# Nanobody substitutions against a putative quinol monooxygenase

The target was a putative quinol monooxygenase from Micromonosporaceae.

Target sequence: MPSYTVIAHYRTTEADARTVREVLSRHAAASAAEPGCVTFTAHQHADDPTRFVLYEVYADEAAFADHRATPHFRDNIEGIVVPLLLERTWTALSKIEPTAPR

Starting nanobody: QVQLQESGGGLVQAGGSLRLSCAASGQTSSILSMGWFRQAPGKEREFVALIQLRTGITYYADSVQGRFTISRDNAETTVYLQMNSLKPEDTAVYYCAASEWSEFRGPGFYAYWGQGTQVTVSS

Co-folded model of the target and the binder:
């Protein structure tokens, strides 16, 4: 089954940017430890401290659903980050596998 | 849990106006956008308009641009759809929807839905 990739985009205020950055740092660590999570990295825009991008790879769509059901998702994302956001979007992606080497 | 209640539907002649309301109640702190969808008999539910609750930014389907205006009440998580210059093809059940996301137009991104209100535009 192909992996399930999520790109999430968050925007907050200047006043809340440091808080969002700090929470995303520990959220990324907790999320990367999930059995079904292949990769979880959080990024702040280089030229706009209020904007963040989350790059998330899961074994499958069910593993993404499990991620959203975790205590750390509820506590970090639903409990702290989302109340501070002005904008929140995401895109689901399927990896295009590179051609296998000869 | 979020509950949505629409009101304001009805029968109106072509060229007329209606104003729809949608009140959100319950645990609304995680809702970042609200919008309107409509479904005519035998057709799929289609996007009409959305508003980002914390920025005020709005988006419209091409078919209603310039005729419909979505707006919000800052204090109560209530959104409105002012529908002007109504046409018979606007006849549909109109659904209010709410999302934990800020700007998606697809119905699958909306976790909460009202029961719908009928709008009928006679020629």
């Amino acid at each position: 089954m192909p992996s399930y990739t999520v790109i999430a985009h968050y925007r907050t205020t200047e006043a809340d940017a440091r808080t969002v950055r700090e929470v995303l740092s520990r959220h990324a660590a907790a999320s990367a430890a999930e059995p079904g999570c292949v990769t979880f990295t959080a990024h702040q825009h280089a030229d706009d401290p209020t904007r963040f991008v989350l790059y998330e790879v899961y074994a499958d769509e069910a593993a993404f659903a499990d991620h959203r059901a975790t205590p750390h998702f509820r506590d970090n994302i639903e409990g702290i980050v989302v109340p501070l956001l002005l904008e929140r979007t995401w895109t689901a992606l399927s990896k295009i596998e590179p051609t296998a080497p000869r | 849990q979020v509950q949505l209640q629409e009101s304001g539907g009805g029968l109106v002649q072509a060229g007329g106006s209606l104003r729809l309301s949608c009140a959100a109640s319950g645990q609304t702190s995680s809702i970042l956008s609200m919008g309107w969808f409509r479904q005519a008999p035998g057709k799929e539910r289609e996007f009409v308009a959305l508003i980002q609750l914390r920025t005020g930014i709005t988006y419209y389907a091409d078919s209603v641009q310039g005729r419909f205006t979505i707006s919000r009440d800052n204090a109560e998580t209530t959104v409105y759809l002012q529908m002007n210059s109504l046409k018979p093809e606007d006849t549909a059940v109109y659904y209010c929807a709410a999302s934990e996301w800020s700007e998606f137009r697809g119905p699958g991104f909306y976790a909460y839905w009202g029961q719908g209100t009928q709008v009928t535009v006679s020629s």

Every structure and binding outcome here was a computed prediction, not a measurement.

## Candidate 1: L32G and I57Y

The binder's L32, in CDR1, rested against target R88, while I57, in CDR2, only grazed target E87. With glycine and tyrosine in their places, the nanobody was predicted to bind worse than the starting design. It had no reliable placement on the target. Removing the leucine may have cost useful packing, but the two substitutions could not be judged separately.

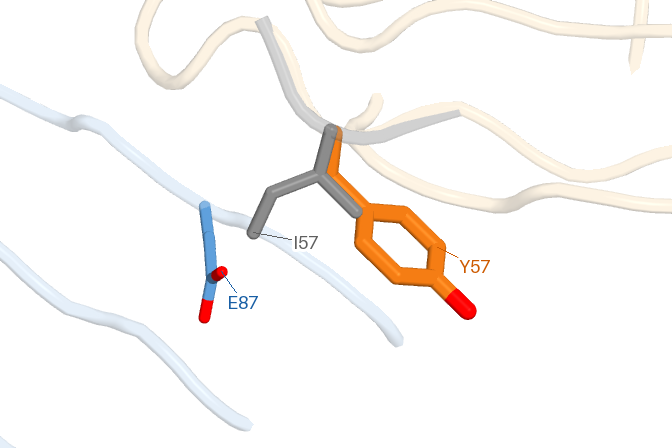
I57Y beside target E87, laid onto the earlier design's pose, with the old side chain gray, the new one orange and the target blue. These views use one predicted model apiece and draw its polar contacts as dashes; some don't hold up in repeat predictions, and the text doesn't count them.

## Candidate 2: R54P and F104A

R54, in CDR2, hydrogen-bonded to the target backbone at V82, P83 and L85 and leaned on P83 and L86. F104, in CDR3, covered target T89 and W90. This candidate was predicted to bind worse, and its position was uncertain. Proline cannot donate arginine's hydrogen bonds and alanine lacks the ring, so either loss could have mattered.

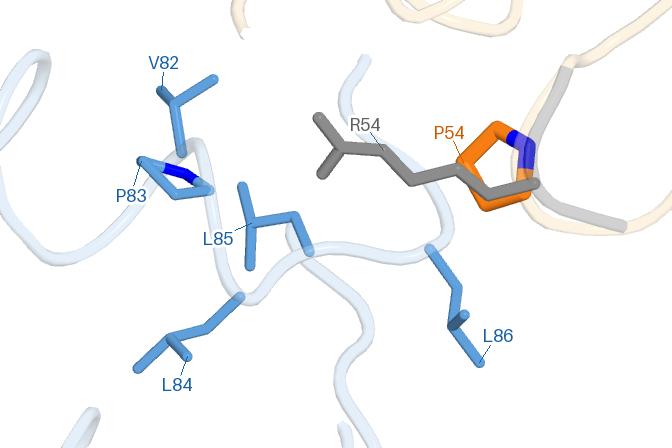
R54P overlaid on the earlier design's pose, with target residues V82 through L86.

## Candidate 3: R54F and F109D

Phenylalanine replaced the backbone-bonding R54, and aspartate replaced CDR3's F109, which lay against target W90. The pair was predicted to bind worse, leaving the starting design as the running best. No dependable complex emerged. Plausible costs were the lost hydrogen bonds and a charge placed beside the target's tryptophan.

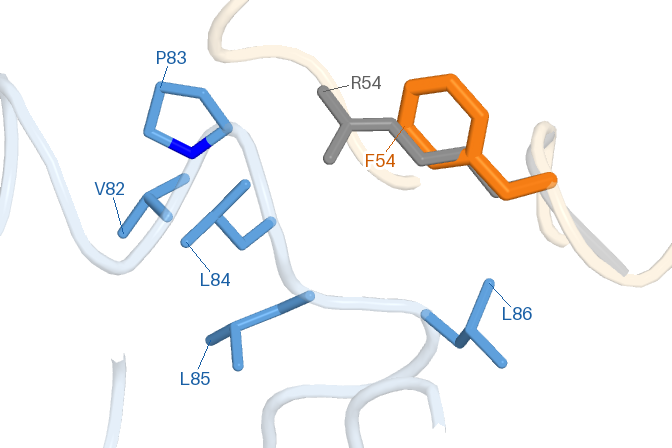
R54F near target V82 through L86, superimposed on the earlier design's pose.

## Candidate 4: S30L

S30, in CDR1, made only glancing contact with target V82. With leucine there, the nanobody was predicted to bind far better and became the running best. L30 packed against E78 on a target helix, and the binder's E100 gained a salt bridge to target R88. The larger, nonpolar side chain probably filled space that serine had left open.

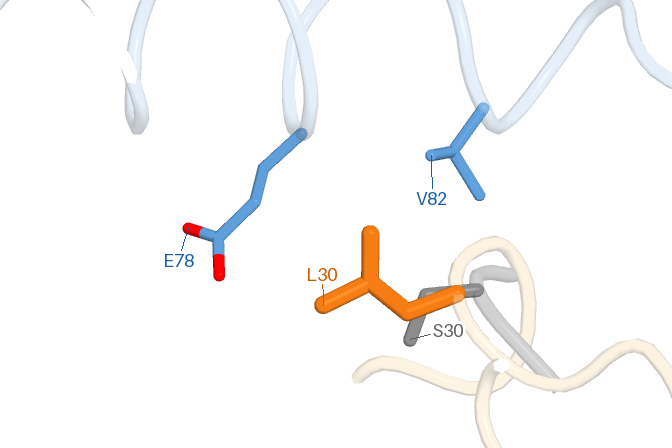
S30L with target E78 and V82.

## Candidate 5: R54H

Histidine alone replaced the binder's R54, which had held the target backbone at V82, P83 and L85. The result was predicted to bind far worse than the running best and could not be placed with confidence. In this background, the shorter side chain may have been unable to replace arginine's hydrogen bonds.

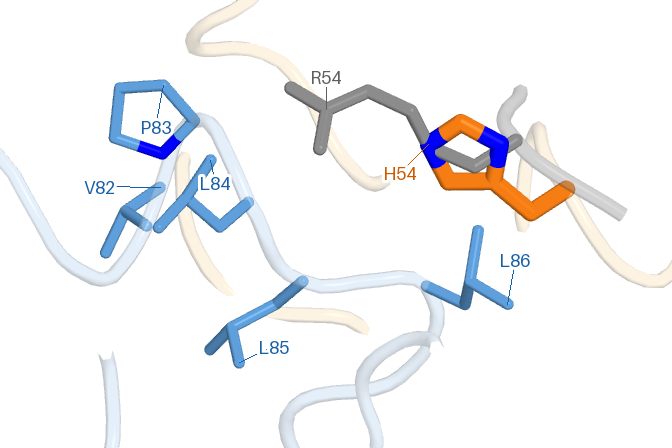
R54H alongside the target stretch from V82 to L86.

## Candidate 6: S29V and E103W

In CDR1, S29 brushed target V82 and P83; in CDR3, E103 sat against target T89. Valine and tryptophan gave a candidate predicted to bind far worse, with no trustworthy pose from which to read contacts. A bulky indole may have crowded the target strand, though the valine could equally have been responsible.

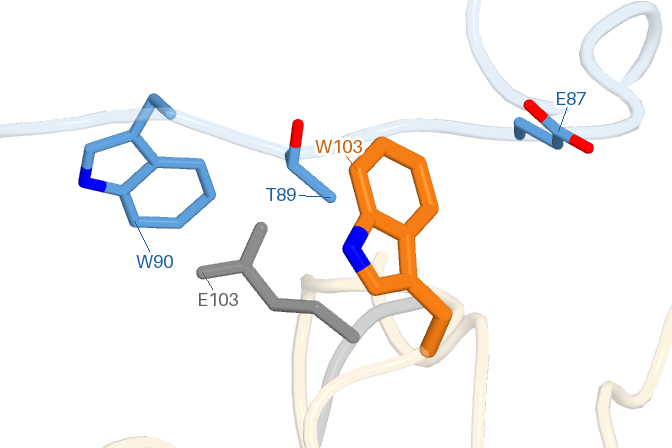
E103W with target E87, T89 and W90.

## Candidate 7: W101N and Y110N

Two CDR3 aromatics became asparagines. W101 had spread across target R88, T89 and W90, whereas Y110 had no persistent partner. This nanobody was predicted to bind better, and both substitutions were carried forward.

N101 touched target T89 and hydrogen-bonded to the backbone of W90, while N110 packed against W90. Binder S29 gained a hydrogen bond to target E78, and L30 reached target F73 and V82. Binder E100 was no longer near the like charge of target E78, although R54 lost contact with target L86 and E103 with target T89. Smaller side chains may have let the loops settle more favorably, but neither substitution was tested alone.

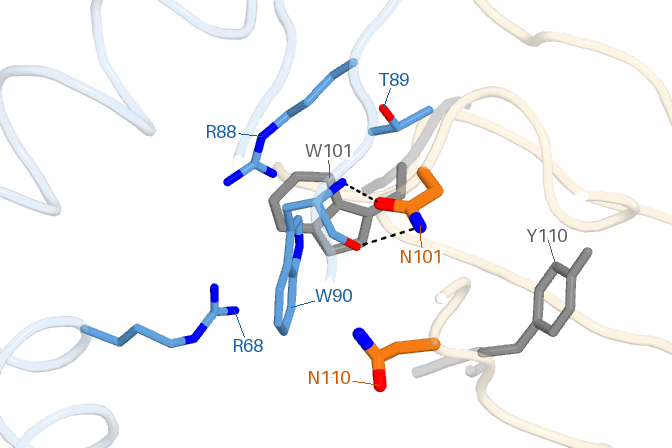
W101N and Y110N with target R68, R88, T89 and W90.

## Candidate 8: N110W

The binder's new N110, which lay against target W90, was exchanged for tryptophan. That version was predicted to bind worse. W110 found no steady contact, and binder L32 lost its packing against target V82. The large ring apparently could not use the spot that asparagine had occupied.

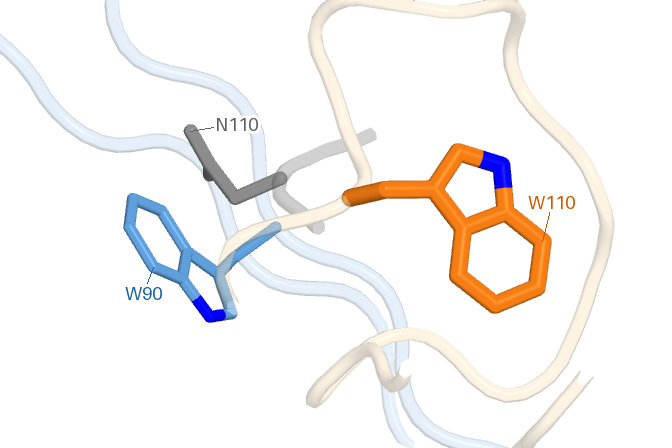
N110W and target W90.

## Candidate 9: S102W and E103S

Binder S102 touched target E87 and hydrogen-bonded to the R88 backbone through both its main chain and its hydroxyl. Its neighbor E103 sat near the like charge of target E87. Substituting both produced a nanobody predicted to bind far worse.

W102 kept the packing and main-chain bond but lacked the hydroxyl's bond, and S103 had no stable partner. Binder L32, R54 and T55 also lost contacts with target V82, L85 and L86, respectively. Bulk at 102 may have pushed the neighboring loops away, though its effect was not isolated.

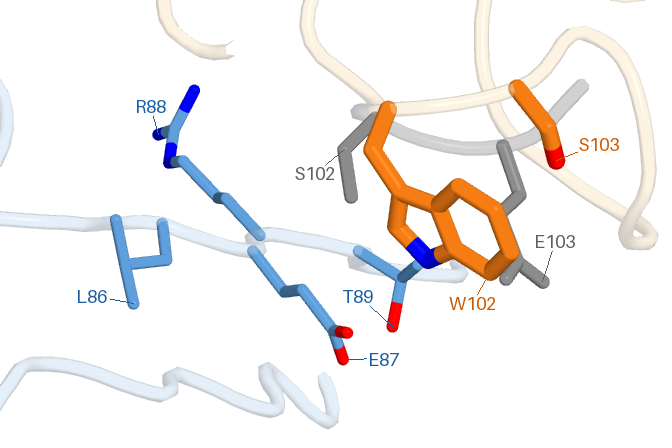
S102W and E103S with target L86, E87, R88 and T89.

## Candidate 10: R54H and E103D

Binder R54 still bonded to the target backbone at V82, P83 and L85, and E103 remained close to target E87. With histidine and aspartate, the candidate was predicted to bind better and took over as the running best.

H54 packed against target V82 and kept the backbone bond to L85. D103 made no lasting contact, and binder S29 lost its bond to target E78. Shortening the acid may have eased repulsion from E87. Since R54H alone had fared far worse in candidate 5, its effect seemed to depend on E103D, the intervening CDR3 substitutions, or both.

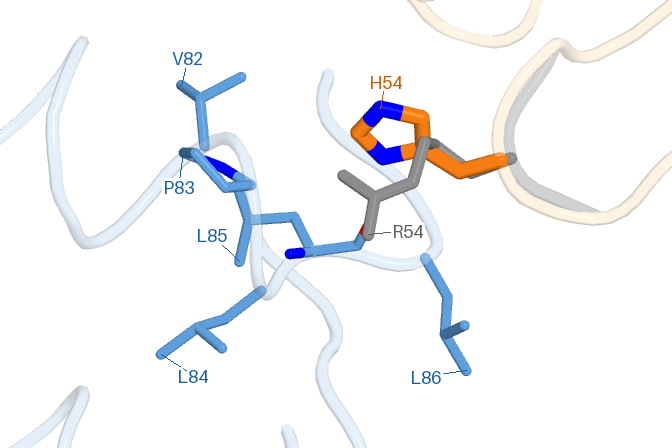
R54H with target V82, P83, L84, L85 and L86.

## Candidate 11: E100F and S102H

In CDR3, E100 formed salt bridges with target R68 and R88 and a hydrogen bond to W90, while S102 held the target's R88 backbone. Phenylalanine and histidine left the nanobody predicted to bind far worse, without a convincing bound arrangement. Removing the carboxylate and hydroxyl together probably stripped out central polar anchors.

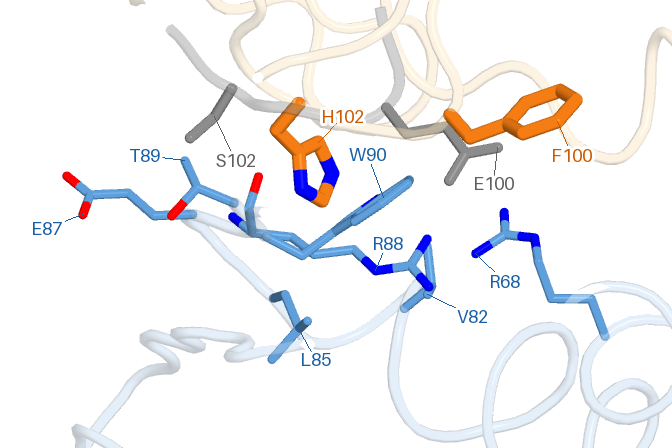
S102H and E100F amid target residues including R68, E87, R88 and W90.

## Candidate 12: L32V

Valine shortened the binder's L32, which rested on target R88. The candidate was predicted to bind about as well as the running best and was not kept. V32 still met R88, while binder S29 regained its bond to target E78 and E100 added a backbone hydrogen bond to target R88. Either aliphatic side chain seemed adequate here.

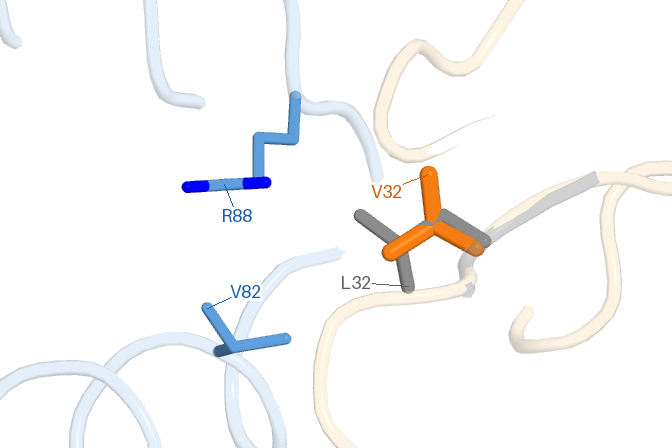
L32V with target V82 and R88.

## Candidate 13: N101S

Binder N101 lay against target T89 and bonded to the W90 backbone. The serine version was predicted to bind far worse. Yet S101 retained both interactions, binder H54 gained packing against target L86, and E100 gained a backbone hydrogen bond to target R88. The contacts did not explain this result.

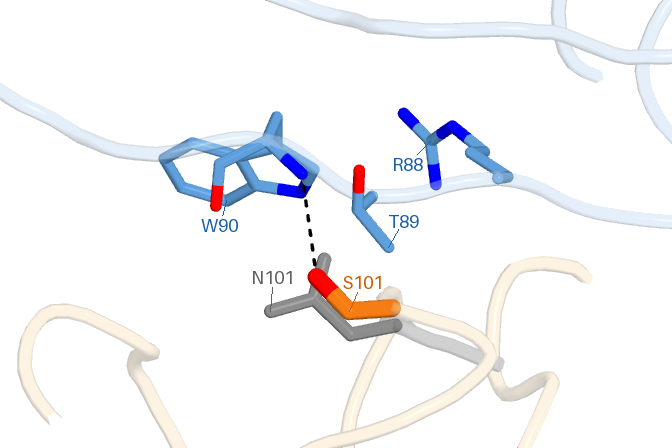
N101S beside target R88, T89 and W90.

## Candidate 14: E100L

Leucine replaced binder E100, the partner of target R68, R88 and W90. With this single substitution, the nanobody was predicted to bind far worse, and its placement became unreliable. Leucine offers similar bulk without charge or side-chain hydrogen bonds, which suggested that glutamate's polar interactions were what counted.

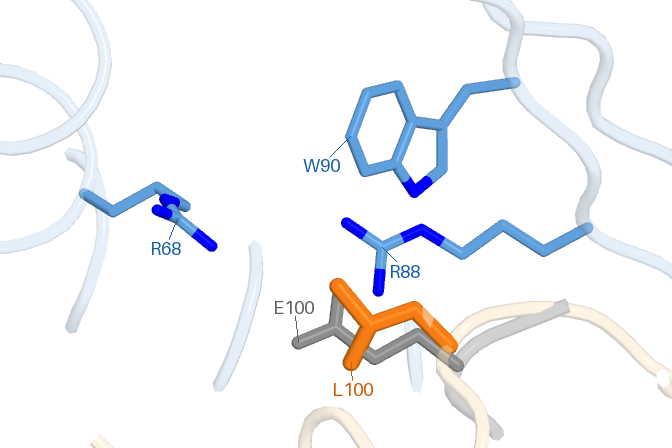
E100L with target R68, R88 and W90.

## Candidate 15: S29L and L30N

Binder S29 only skimmed target E78 and V82, while L30 nestled against target F73, E78 and V82. The double substitution was predicted to bind far worse. L29 remained marginal. N30 kept contact with E78 and formed hydrogen bonds with target R88, but lost F73 and V82. The new polar bonds probably could not repay the lost hydrophobic packing, although L29 may also have contributed.

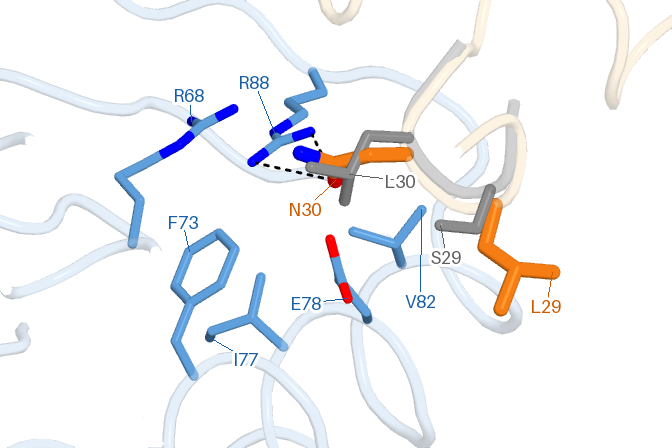
L30N and S29L with target R68, F73, I77, E78, V82 and R88.

## Candidate 16: L32M and G106S

Binder L32 contacted target R88, and G106, in CDR3, had no consistent contact. Carrying methionine and serine, this candidate was predicted to bind better and became the running best. M32 reached both target E87 and R88, while S106 still lacked a steady partner. Binder S29 recovered its bond to target E78, and H54 gained packing against target L86. Methionine's longer, flexible chain offered a likely explanation, but an effect of serine on loop shape could not be excluded.

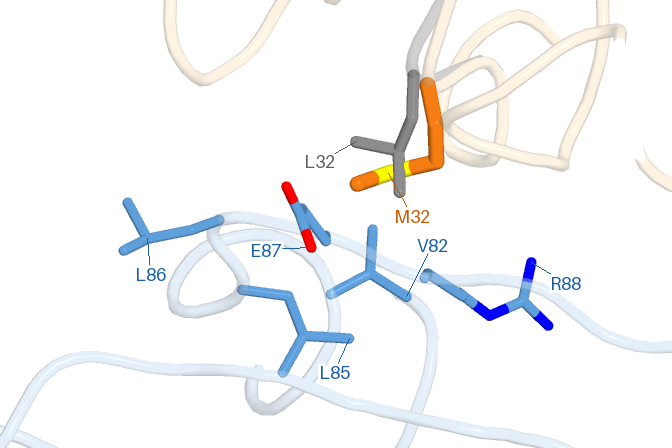
L32M with target V82 and L85 through R88.

## Candidate 17: E100S and F109Y

Binder E100 bridged target R68 and R88 and bonded to W90, which the binder's F109 now touched only lightly. With serine and tyrosine, the nanobody was predicted to bind worse, so neither was retained. S100 hydrogen-bonded to W90 and, through its backbone, to R88, but the salt bridges were gone. Y109 grazed target T91, and binder S29 lost its bond to target E78. The missing charge was the likeliest cost, perhaps softened by serine's hydrogen bonding.

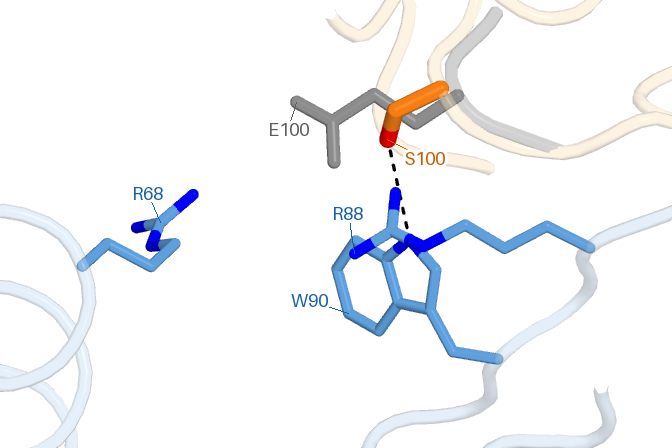
E100S with target R68, R88 and W90.

## The final design and what the target favored

Candidate 16 was the best overall, carrying S30L, L32M, R54H, W101N, E103D, G106S and Y110N. It was predicted to bind far better than the starting nanobody, with a confidently modeled interface.

Final nanobody: QVQLQESGGGLVQAGGSLRLSCAASGQTSLIMSMGWFRQAPGKEREFVALIQLHTGITYYADSVQGRFTISRDNAETTVYLQMNSLKPEDTAVYYCAASENSDFRSPGFNAYWGQGTQVTVSS

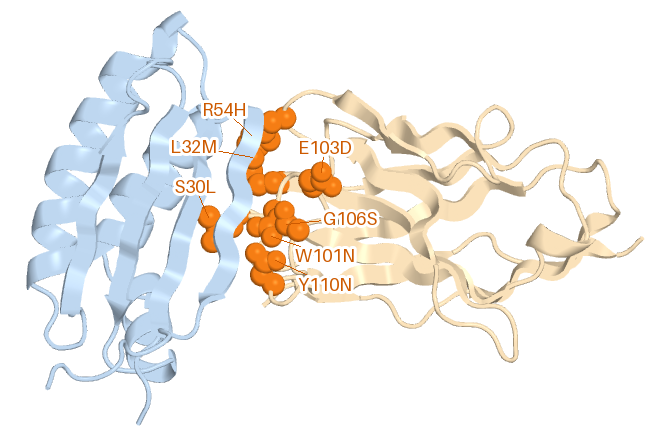
The whole final complex, with the target pale blue, the binder pale orange and side chains that differ from the start as orange spheres.

The predictions favored hydrophobic packing from CDR1 combined with polar anchoring from CDR3. Leucine at binder position 30 covered the target's helical F73, E78 and V82, with S29 bonding to E78 beside it. A nonpolar side chain at 32 lay against target R88, and methionine there also reached E87.

In CDR3, they favored glutamate at 100 to pair with target R68 and R88, and asparagine at 101 and serine at 102 to hydrogen-bond to the target strand's backbone. Asparagine at 110 suited target W90, and a short aspartate at 103 stayed clear of target E87. In CDR2, position 54 was best served by a side chain that bonded to the target backbone at L85, with histidine succeeding only in the later background, while T55 rested on target L86.

The predictions argued against removing the charge at binder position 100, shortening 101 to serine or placing tryptophan at 110. Less directly, since these came in pairs, they also disfavored asparagine at 30, glycine at 32, proline or phenylalanine at 54, and bulky rings at 102 or 103.